Side chain swaps in a minibinder against a bacterial thioesterase

A glycine lies at the middle of the binding site on this thioesterase from the Terrabacteria group. Flanked by a valine and a phenylalanine, it offers its backbone for hydrogen bonding to the first strand of a 63-residue minibinder. Nothing here has been measured: the structures and all effects on binding are a model's predictions.

Target sequence: MAEFENVQPGREGKLERDVDDSLLTSHVGGRGIFATPAMVGLMEQCSHKSVEPLLPEGFTTVGFEVCVKHLAPTEPGGHVTVTSRLNRVEGHKLWFDVECHEGEKLCGTGTHRRMIVPAWPR

Starting binder: DENYVERFVSFEYKGGFYTFSYPVPKEEYDEDTDYVARYIYYPETNEVEFFFKNGKSRRFKLQ

Backbone model:
Amino acid sequence: MAEFENVQPGREGKLERDVDDSLLTSHVGGRGIFATPAMVGLMEQCSHKSVEPLLPEGFTTVGFEVCVKHLAPTEPGGHVTVTSRLNRVEGHKLWFDVECHEGEKLCGTGTHRRMIVPAWPR
Amino acid sequence: DENYVERFVSFEYKGGFYTFSYPVPKEEYDEDTDYVARYIYYPETNEVEFFFKNGKSRRFKLQ
């Protein structure tokens, strides 16, 4: 029996966010646009949150690989939806497919890997 | 620098989500062992130290 038996392929996550100033690129003379590192951060958070409730107390995940494309821009104030799907589990290694949409527009897509690790007690 | 691989770790701590990047010399990089095995938080300095399967560690300030 796997130590993390509830962490199985098919697990999905979803995270929605309005693009506020904290998620924008730096821009001289005007407002920026939805930054790629911000989109990647939301994809990582979505993936992490999707499996966190399934872990025994004292465990968390740490991300260590992201391979994504940012395919379309989002203007300040746009609303994005990030989704994740756990597609592969090998021991403590987790592989996710991730996407970011603005309505029907695909803004980003790719893969993300996280490792289940012991967390320091808090 | 083309002699290094840029690696990162990302994790949640007390409601905040953090990502830290670090270089690894290519001759020391192994994708099967160059990832986090555990971490320690140091409250006096607000730092986190990541311990990797290859026996190395890296320490970062959270702010």
């Amino acid at each position: 029996m796997a130590e993390f038996e509830n962490v199985q392929p098919g697990r999905e996550g979803k995270l929605e966010r309005d693009v506020d100033d904290s998620l924008l690129t730096s821009h001289v003379g005007g407002r920026g646009i939805f930054a790629t590192p911000a989109m990647v951060g939301l994809m990582e958070q979505c993936s992490h949150k999707s499996v966190e409730p399934l872990l025994p107390e004292g465990f968390t995940t740490v991300g260590f690989e992201v391979c994504v494309k940012h395919l379309a821009p989002t203007e300040p104030g746009g609303h994005v939806t990030v989704t994740s799907r756990l597609n592969r589990v090998e021991g403590h290694k987790l592989w996710f497919d991730v996407e970011c949409h603005e309505g029907e527009k695909l803004c980003g897509t790719g893969t993300h890997r996280r490792m289940i690790v012991p967390a320091w007690p808090r | 620098d083309e002699n290094y691989v840029e690696r990162f770790v990302s994790f949640e701590y007390k409601g905040g989500f953090y990502t830290f990047s670090y270089p690894v010399p290519k001759e020391e990089y192994d994708e099967d062992t160059d990832y986090v095995a555990r971490y320690i938080y140091y409250p006096e300095t607000n730092e986190v130290e990541f311990f990797f399967k290859n026996g190395k560690s890296r320490r970062f300030k959270l702010q």

Each mutant is made from, and compared with, the best design so far, called the incumbent. All swaps are in the binder.

Problem: Phe17, on the binder's second strand, rests against Glu44, Gln45 and His48 of a target helix. What follows from changing phenylalanine 17 to isoleucine?

Solution: Predicted binding is weaker, and the starting design stays. The mutant cannot be placed reliably on the target. A smaller, branched side chain may cover the helix less well than a flat ring.

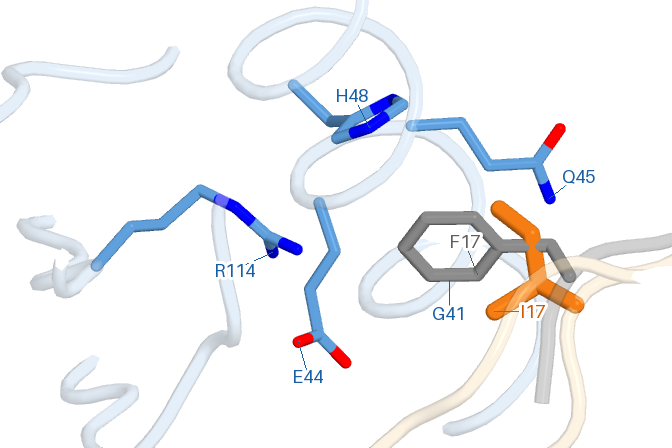
Phenylalanine 17 (gray) to isoleucine (orange), overlaid on the earlier pose, with target Glu44, Gln45 and His48 in blue. The close-ups each come from a single predicted structure, whose polar contacts are dashed; the description keeps to bonds found in a majority of the models.

Problem: At the same contact with the target helix, how does phenylalanine 17 to glutamate fare?

Solution: It comes out behind in the prediction and is dropped. No dependable complex emerges, but the swap removes the ring and would put a negative charge near target Glu44, both plausible costs.

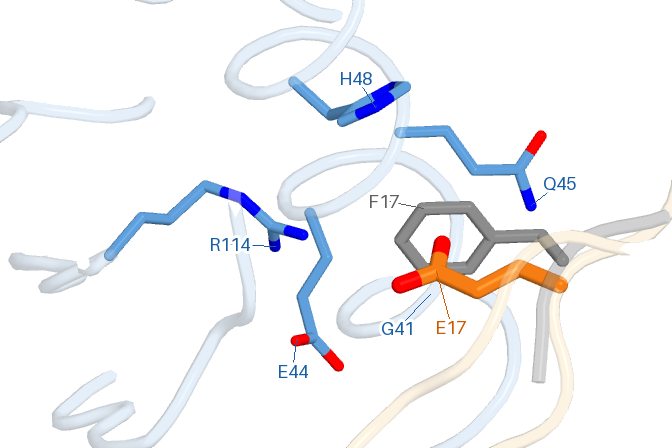
Phenylalanine 17 to glutamate, overlaid on the earlier pose beside target Glu44, Gln45 and His48.

Problem: Val36 sits in a binder loop and leans on target Val62. What is the effect of valine 36 to proline?

Solution: The result is a large predicted gain, and this mutant becomes the incumbent. Pro36 keeps the contact with target Val62 and also reaches Phe64. Proline's ring restricts the backbone, so it probably steadies the loop while fitting against this nonpolar patch.

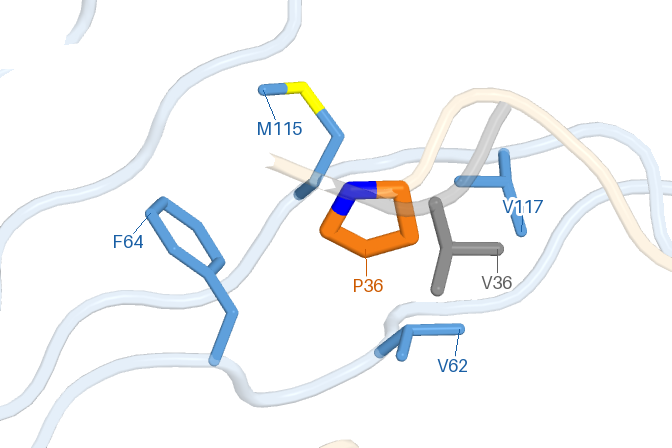
Valine 36 to proline, with target Val62, Phe64, Met115 and Val117.

Problem: On the binder's third strand, Tyr39 lies against target Val117, Ala119 and Trp120, while Ile40 grazes that tryptophan. What happens with tyrosine 39 to phenylalanine plus isoleucine 40 to glutamate?

Solution: The pair is predicted to be neutral and is not kept. Phe39 retains the old partners and adds target Thr60 and Val62, Glu40 still grazes Trp120, and binder Glu12 gains a hydrogen bond to target His48. Unless the swaps offset each other, the tyrosine hydroxyl seems dispensable.

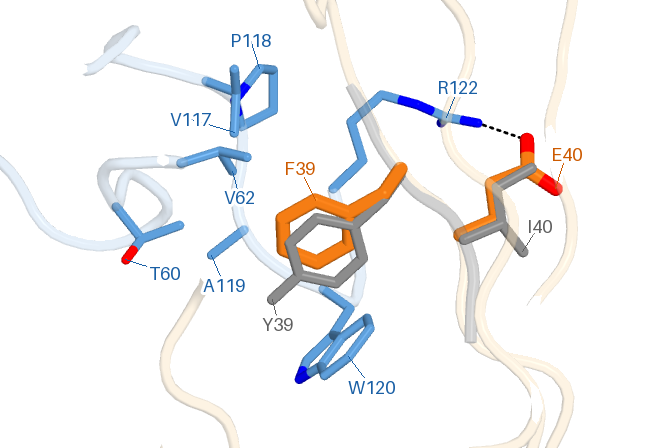
Tyrosine 39 to phenylalanine and isoleucine 40 to glutamate, with target Thr60, Val62, Val117 and Trp120.

Problem: Binder Pro36 contacts target Val62 and Phe64, and Phe50, on the binder's fourth strand, meets the same valine. How does proline 36 to methionine with phenylalanine 50 to tyrosine compare?

Solution: Predicted binding is much weaker, so the incumbent stands. The model finds no convincing placement. A looser loop or a hydroxyl pressed toward nonpolar surface could be responsible.

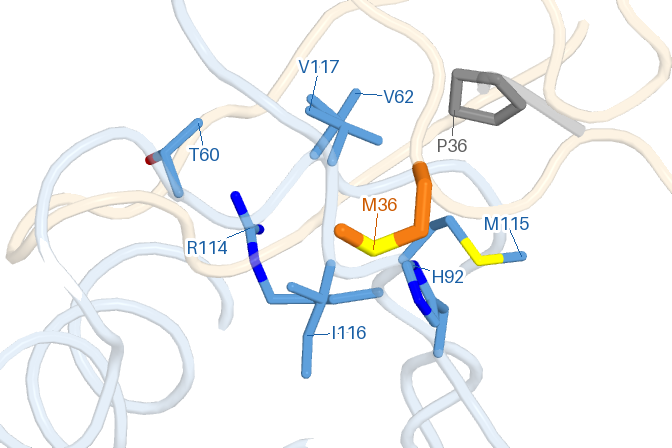
Proline 36 to methionine, superimposed on the earlier pose near target Val62, Met115 and Val117.

Problem: A mutant combines valine 9 to methionine, phenylalanine 17 to asparagine and phenylalanine 50 to proline. Binder Val9, on the first strand, shares target Val62 with binder Phe50, while Phe17 covers the target helix. What is expected?

Solution: This is a large predicted loss, and none of the swaps survives. The bound arrangement is uncertain. Two aromatic contacts are removed, and proline, lacking a backbone amide hydrogen, may disrupt the fourth strand.

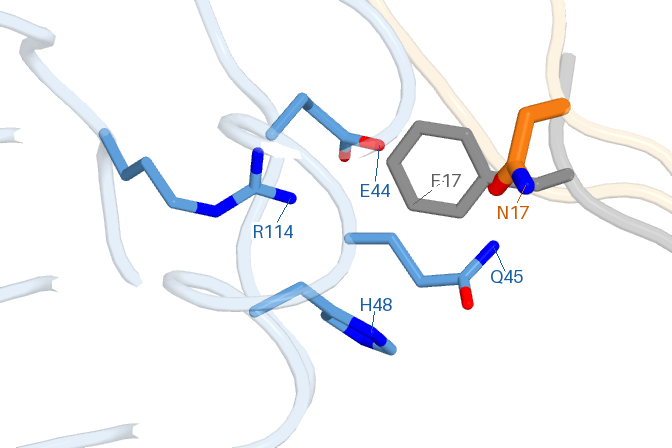
Phenylalanine 17 to asparagine, with target Glu44, Gln45 and His48.

Problem: Consider proline 36 to valine, alanine 37 to valine and tyrosine 39 to lysine. The proline meets target Val62 and Phe64, the alanine on the third strand brushes target Val117 and Pro118, and the tyrosine lies on target Val117, Ala119 and Trp120. Where does this mutant land?

Solution: It falls far behind in the prediction and is discarded, with no trustworthy complex to inspect. It undoes the helpful proline and puts a charge where a ring meets nonpolar residues, and both probably hurt.

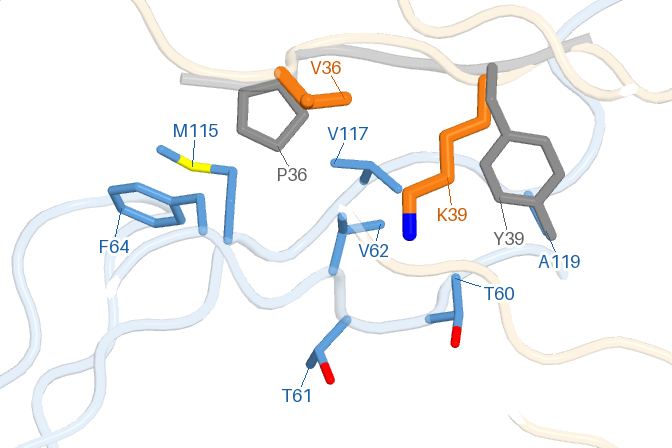
Tyrosine 39 to lysine and proline 36 to valine, overlaid on the earlier pose with target Val62, Phe64 and Val117.

Problem: Binder loop residue Asp34 skims target Phe64, and Arg38, on the binder's third strand, skims target Val117 and Pro118. What comes of aspartate 34 to asparagine with arginine 38 to asparagine?

Solution: The pair is predicted to be deleterious and is left out. Both asparagines keep the same faint contacts, so the interface offers no clear explanation.

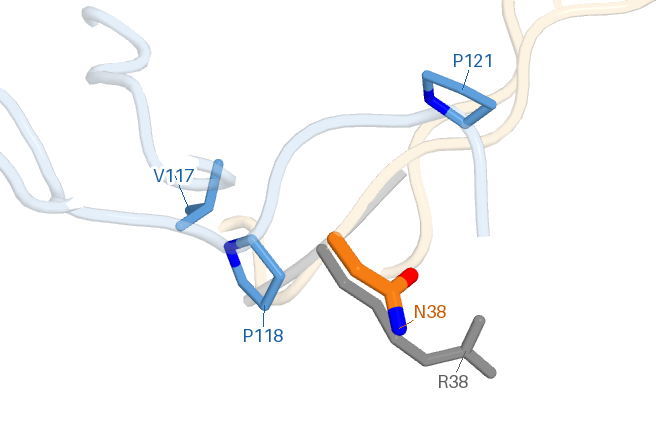
Arginine 38 to asparagine, with target Val117, Pro118 and Pro121.

Problem: On the binder's first strand, Phe11 lightly touches target Thr61, Val62 and Arg114, and Tyr13 rests on target Trp120. Binder Phe50 meets target Val62. What about phenylalanine 11 to valine, tyrosine 13 to glutamate and phenylalanine 50 to valine?

Solution: Predicted binding is far weaker, and the incumbent remains. The mutant has no settled position on the target. Removing three rings at once may cost both interface surface and packing within the binder.

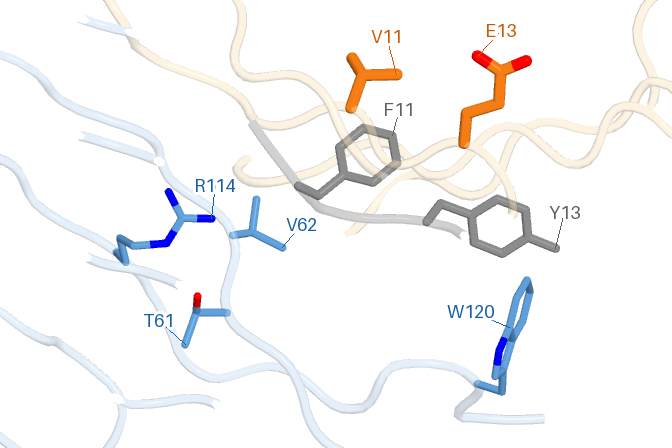
Phenylalanine 11 to valine and tyrosine 13 to glutamate, laid over the earlier pose with target Val62, Arg114 and Trp120.

Problem: Binder Phe17 faces the target helix, and binder Tyr39 faces target Val117, Ala119 and Trp120. How does phenylalanine 17 to isoleucine with tyrosine 39 to serine do?

Solution: A large predicted loss rules it out. Its contacts cannot be read with confidence. The isoleucine is already unfavorable in the starting design, and serine is probably too short to replace the tyrosine ring.

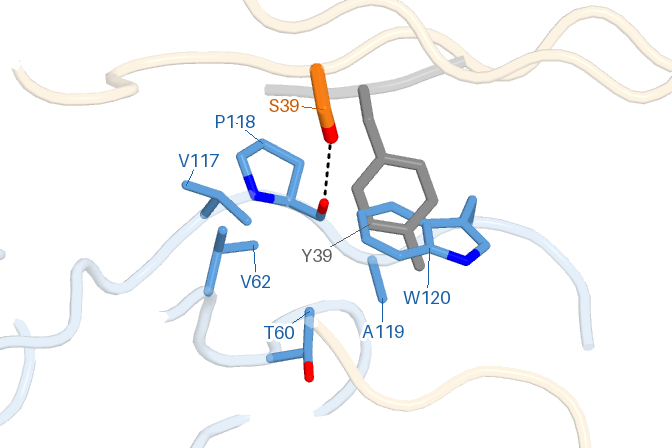
Tyrosine 39 to serine, with target Val117, Ala119 and Trp120.

Problem: Phe8, on the binder's first strand, spreads across target Glu44, Gly63, Phe64, Glu65 and Val66. What if phenylalanine 8 to serine joins proline 36 to valine, beside target Val62 and Phe64, and tyrosine 39 to lysine, beside target Val117?

Solution: The combination is predicted to be strongly deleterious and is rejected. No reliable binding geometry appears. Nonpolar packing is probably reduced at three places, though their shares cannot be separated.

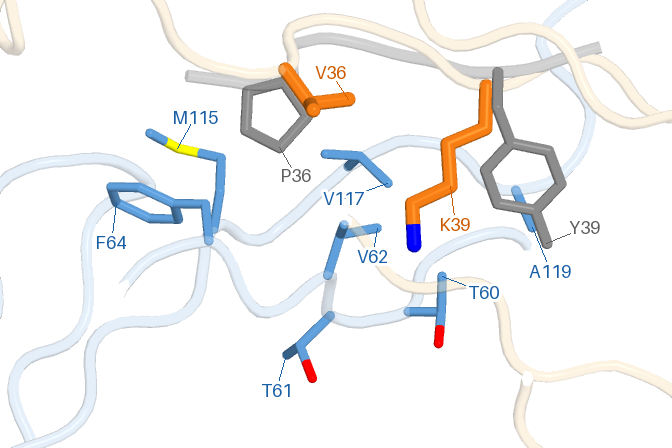
Tyrosine 39 to lysine and proline 36 to valine, superimposed on the earlier pose with target Val62, Phe64 and Ala119.

Problem: Binder Ala37 brushes target Val117 and Pro118, near where binder Tyr39 meets target Ala119 and Trp120. With Pro36 left in place, what do alanine 37 to valine and tyrosine 39 to lysine do?

Solution: The mutant comes out far behind in the prediction and is set aside, again without a credible complex. These swaps are thus costly even with the proline present. Trading a ring for a charge is the likelier cause, although neither swap is tested alone.

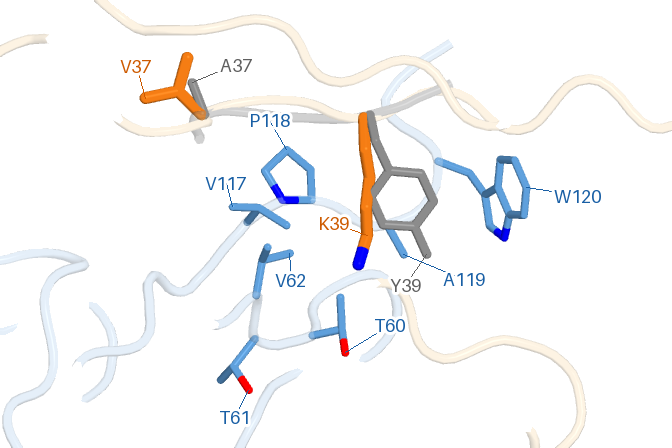
Tyrosine 39 to lysine and alanine 37 to valine, overlaid on the earlier pose with target Val117, Pro118 and Trp120.

Problem: Binder Phe11 has only glancing contact with target Thr61, Val62 and Arg114, and binder Tyr13 rests on target Trp120. How does phenylalanine 11 to isoleucine with tyrosine 13 to phenylalanine compare?

Solution: Predicted binding is stronger, and both swaps enter the incumbent. Ile11 settles against target Val62, while Phe13 only grazes Trp120 and binder Phe17 loses its contact with target His48. A snugger fit on the valine may help, but the credit belongs to the pair.

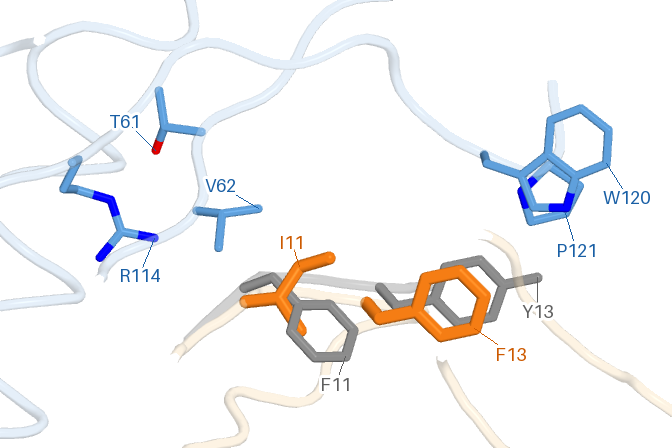
Phenylalanine 11 to isoleucine and tyrosine 13 to phenylalanine, with target Val62, Arg114 and Trp120.

Problem: On the binder's first strand, Arg7 hydrogen bonds to the backbone of target Phe64, and Phe8 covers target Glu44 and Gly63 through Val66. What follows from arginine 7 to valine with phenylalanine 8 to tyrosine?

Solution: The predicted loss is large, and neither swap is kept. Val7 makes no such hydrogen bond and hardly reaches Phe64, and Tyr8 retains only target Val66, although binder Phe17 regains target His48. The missing bond and a poorly accommodated hydroxyl may both loosen this end of the strand.

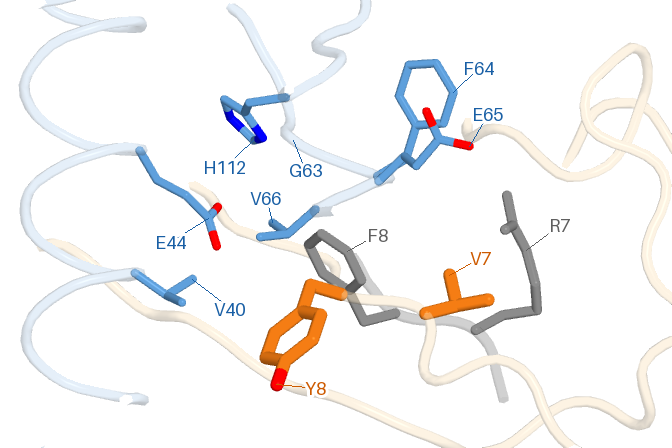
Phenylalanine 8 to tyrosine and arginine 7 to valine, with target Glu44, Phe64 and Val66.

Problem: Glu12, on the binder's first strand, lies against target His48 and near the like charge of Glu52. What happens when glutamate 12 to serine accompanies phenylalanine 17 to glutamate, at target Glu44 and Gln45, and phenylalanine 50 to tyrosine, at target Val62?

Solution: Predicted binding is much weaker, leaving the incumbent unchanged. The model cannot place this mutant with any certainty. Whatever repulsion the serine relieves is probably outweighed by an acid replacing the ring near target Glu44, and the tyrosine may add to the cost.

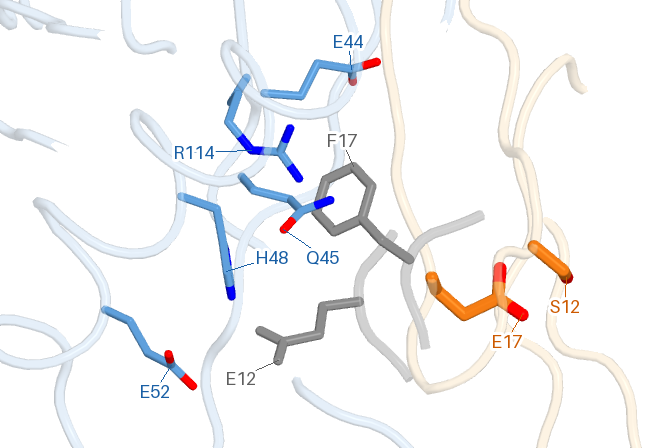
Glutamate 12 to serine and phenylalanine 17 to glutamate, laid over the earlier pose with target Glu44, His48 and Glu52.

Problem: Binder Phe13 grazes target Trp120, and binder Phe17 rests on target Glu44 and Gln45. How does phenylalanine 13 to tyrosine with phenylalanine 17 to isoleucine fare?

Solution: It lands far behind in the prediction and is dropped. Tyr13 makes no lasting target contact, Ile17 still meets both helix residues, and binder Glu12 is no longer close to target Glu52. These modest shifts do not explain the size of the loss.

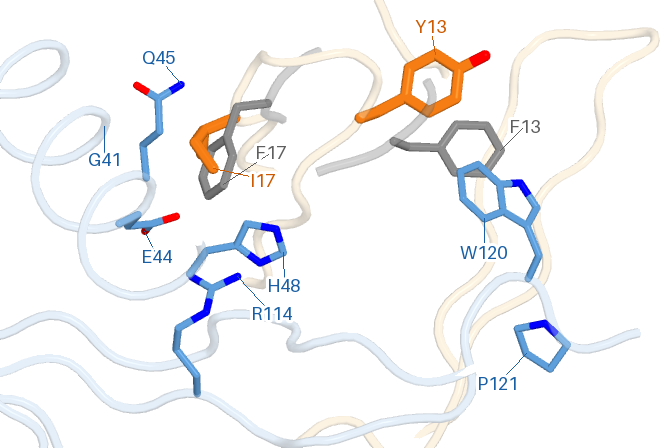
Phenylalanine 17 to isoleucine and phenylalanine 13 to tyrosine, with target Glu44, Gln45 and Trp120.

Problem: In this incumbent, where Phe17 contacts target Glu44 and Gln45, what does phenylalanine 17 to isoleucine do alone?

Solution: It is predicted to be strongly deleterious, so Phe17 stays. Ile17 holds only target Gln45, which supports the idea that the helix needs a broad ring. This swap could by itself account for the previous mutant's loss.

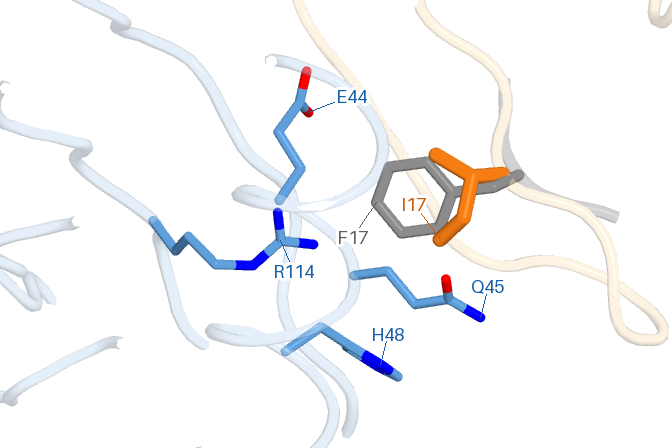
Phenylalanine 17 to isoleucine, with target Glu44, Gln45, His48 and Arg114.

Problem: In the binder loop, Pro36 sits against target Val62 and Phe64. What is the effect of proline 36 to lysine?

Solution: A large predicted loss keeps the proline in place. No dependable complex forms in the model. Lysine probably frees the loop and brings a charge to a nonpolar patch.

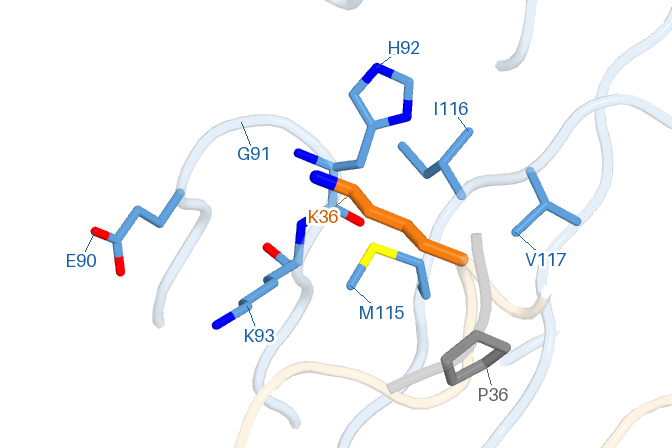
Proline 36 to lysine, overlaid on the earlier pose with target His92, Lys93, Met115 and Val117.

Problem: Binder Ile11 presses on target Val62, Ser21 on the binder's second strand has no consistent target partner, and binder Ala37 brushes target Val117 and Pro118. What comes of isoleucine 11 to methionine, serine 21 to glutamate and alanine 37 to isoleucine?

Solution: The mutant comes out ahead in the prediction, and all three swaps are kept. Met11 lightly touches target Thr61, Val62 and Arg114, Glu21 has no regular partner, and Ile37 keeps the alanine's faint contacts. The contacts do not explain the gain, and no single swap can claim it.

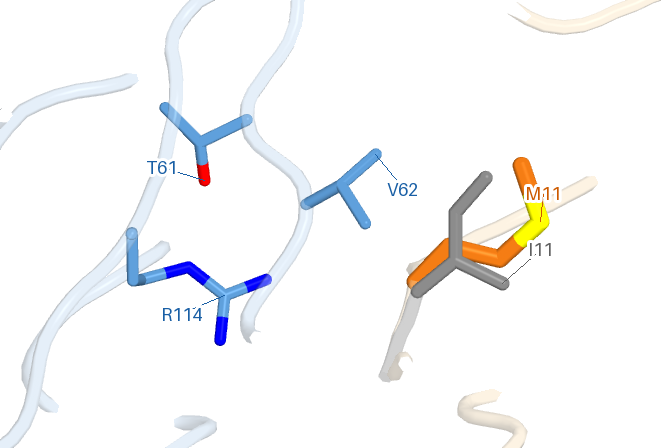
Isoleucine 11 to methionine, with target Thr61, Val62 and Arg114.

That mutant is the best design overall, with a confidently modelled interface and much stronger predicted binding than the start. It carries Met11, Phe13, Glu21, Pro36 and Ile37.

Final binder: DENYVERFVSMEFKGGFYTFEYPVPKEEYDEDTDYPIRYIYYPETNEVEFFFKNGKSRRFKLQ

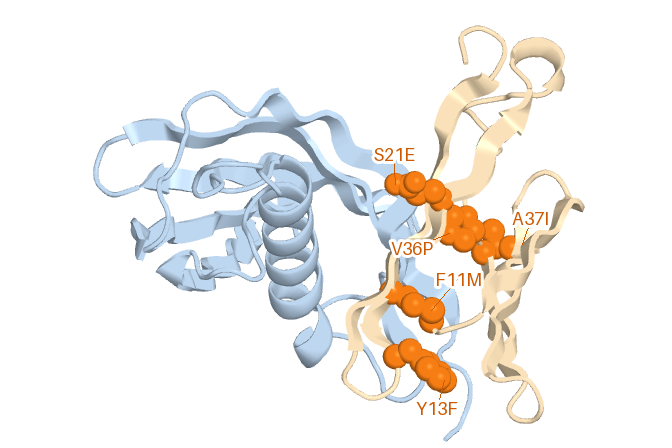
The whole final complex, with the target pale blue, the binder pale orange and side chains that differ from the start as orange spheres.

The predictions favor a binder that lays a strand along target Val62 through Val66. Binder Ser10, never varied, pairs its backbone with target Gly63 and hydrogen bonds to Glu44 and Arg114, while binder Arg7 bonds to the backbone of target Phe64 and binder Phe8 supplies a broad nonpolar face. Binder Val9, Pro36 and Phe50 gather around target Val62. The best supported preferences are proline at binder position 36 and phenylalanine at 17, against the target helix. Position 39 appears to want an aromatic ring, either tyrosine or phenylalanine, beside target Val117, Ala119 and Trp120, whereas positions 11 and 37 accept more than one nonpolar side chain.

The predictions disfavor isoleucine or glutamate at 17 and lysine at 36. On the weaker evidence of combined swaps, they also argue against lysine or serine at 39, replacing Phe50, altering Arg7 and Phe8, and turning both Asp34 and Arg38 into asparagine.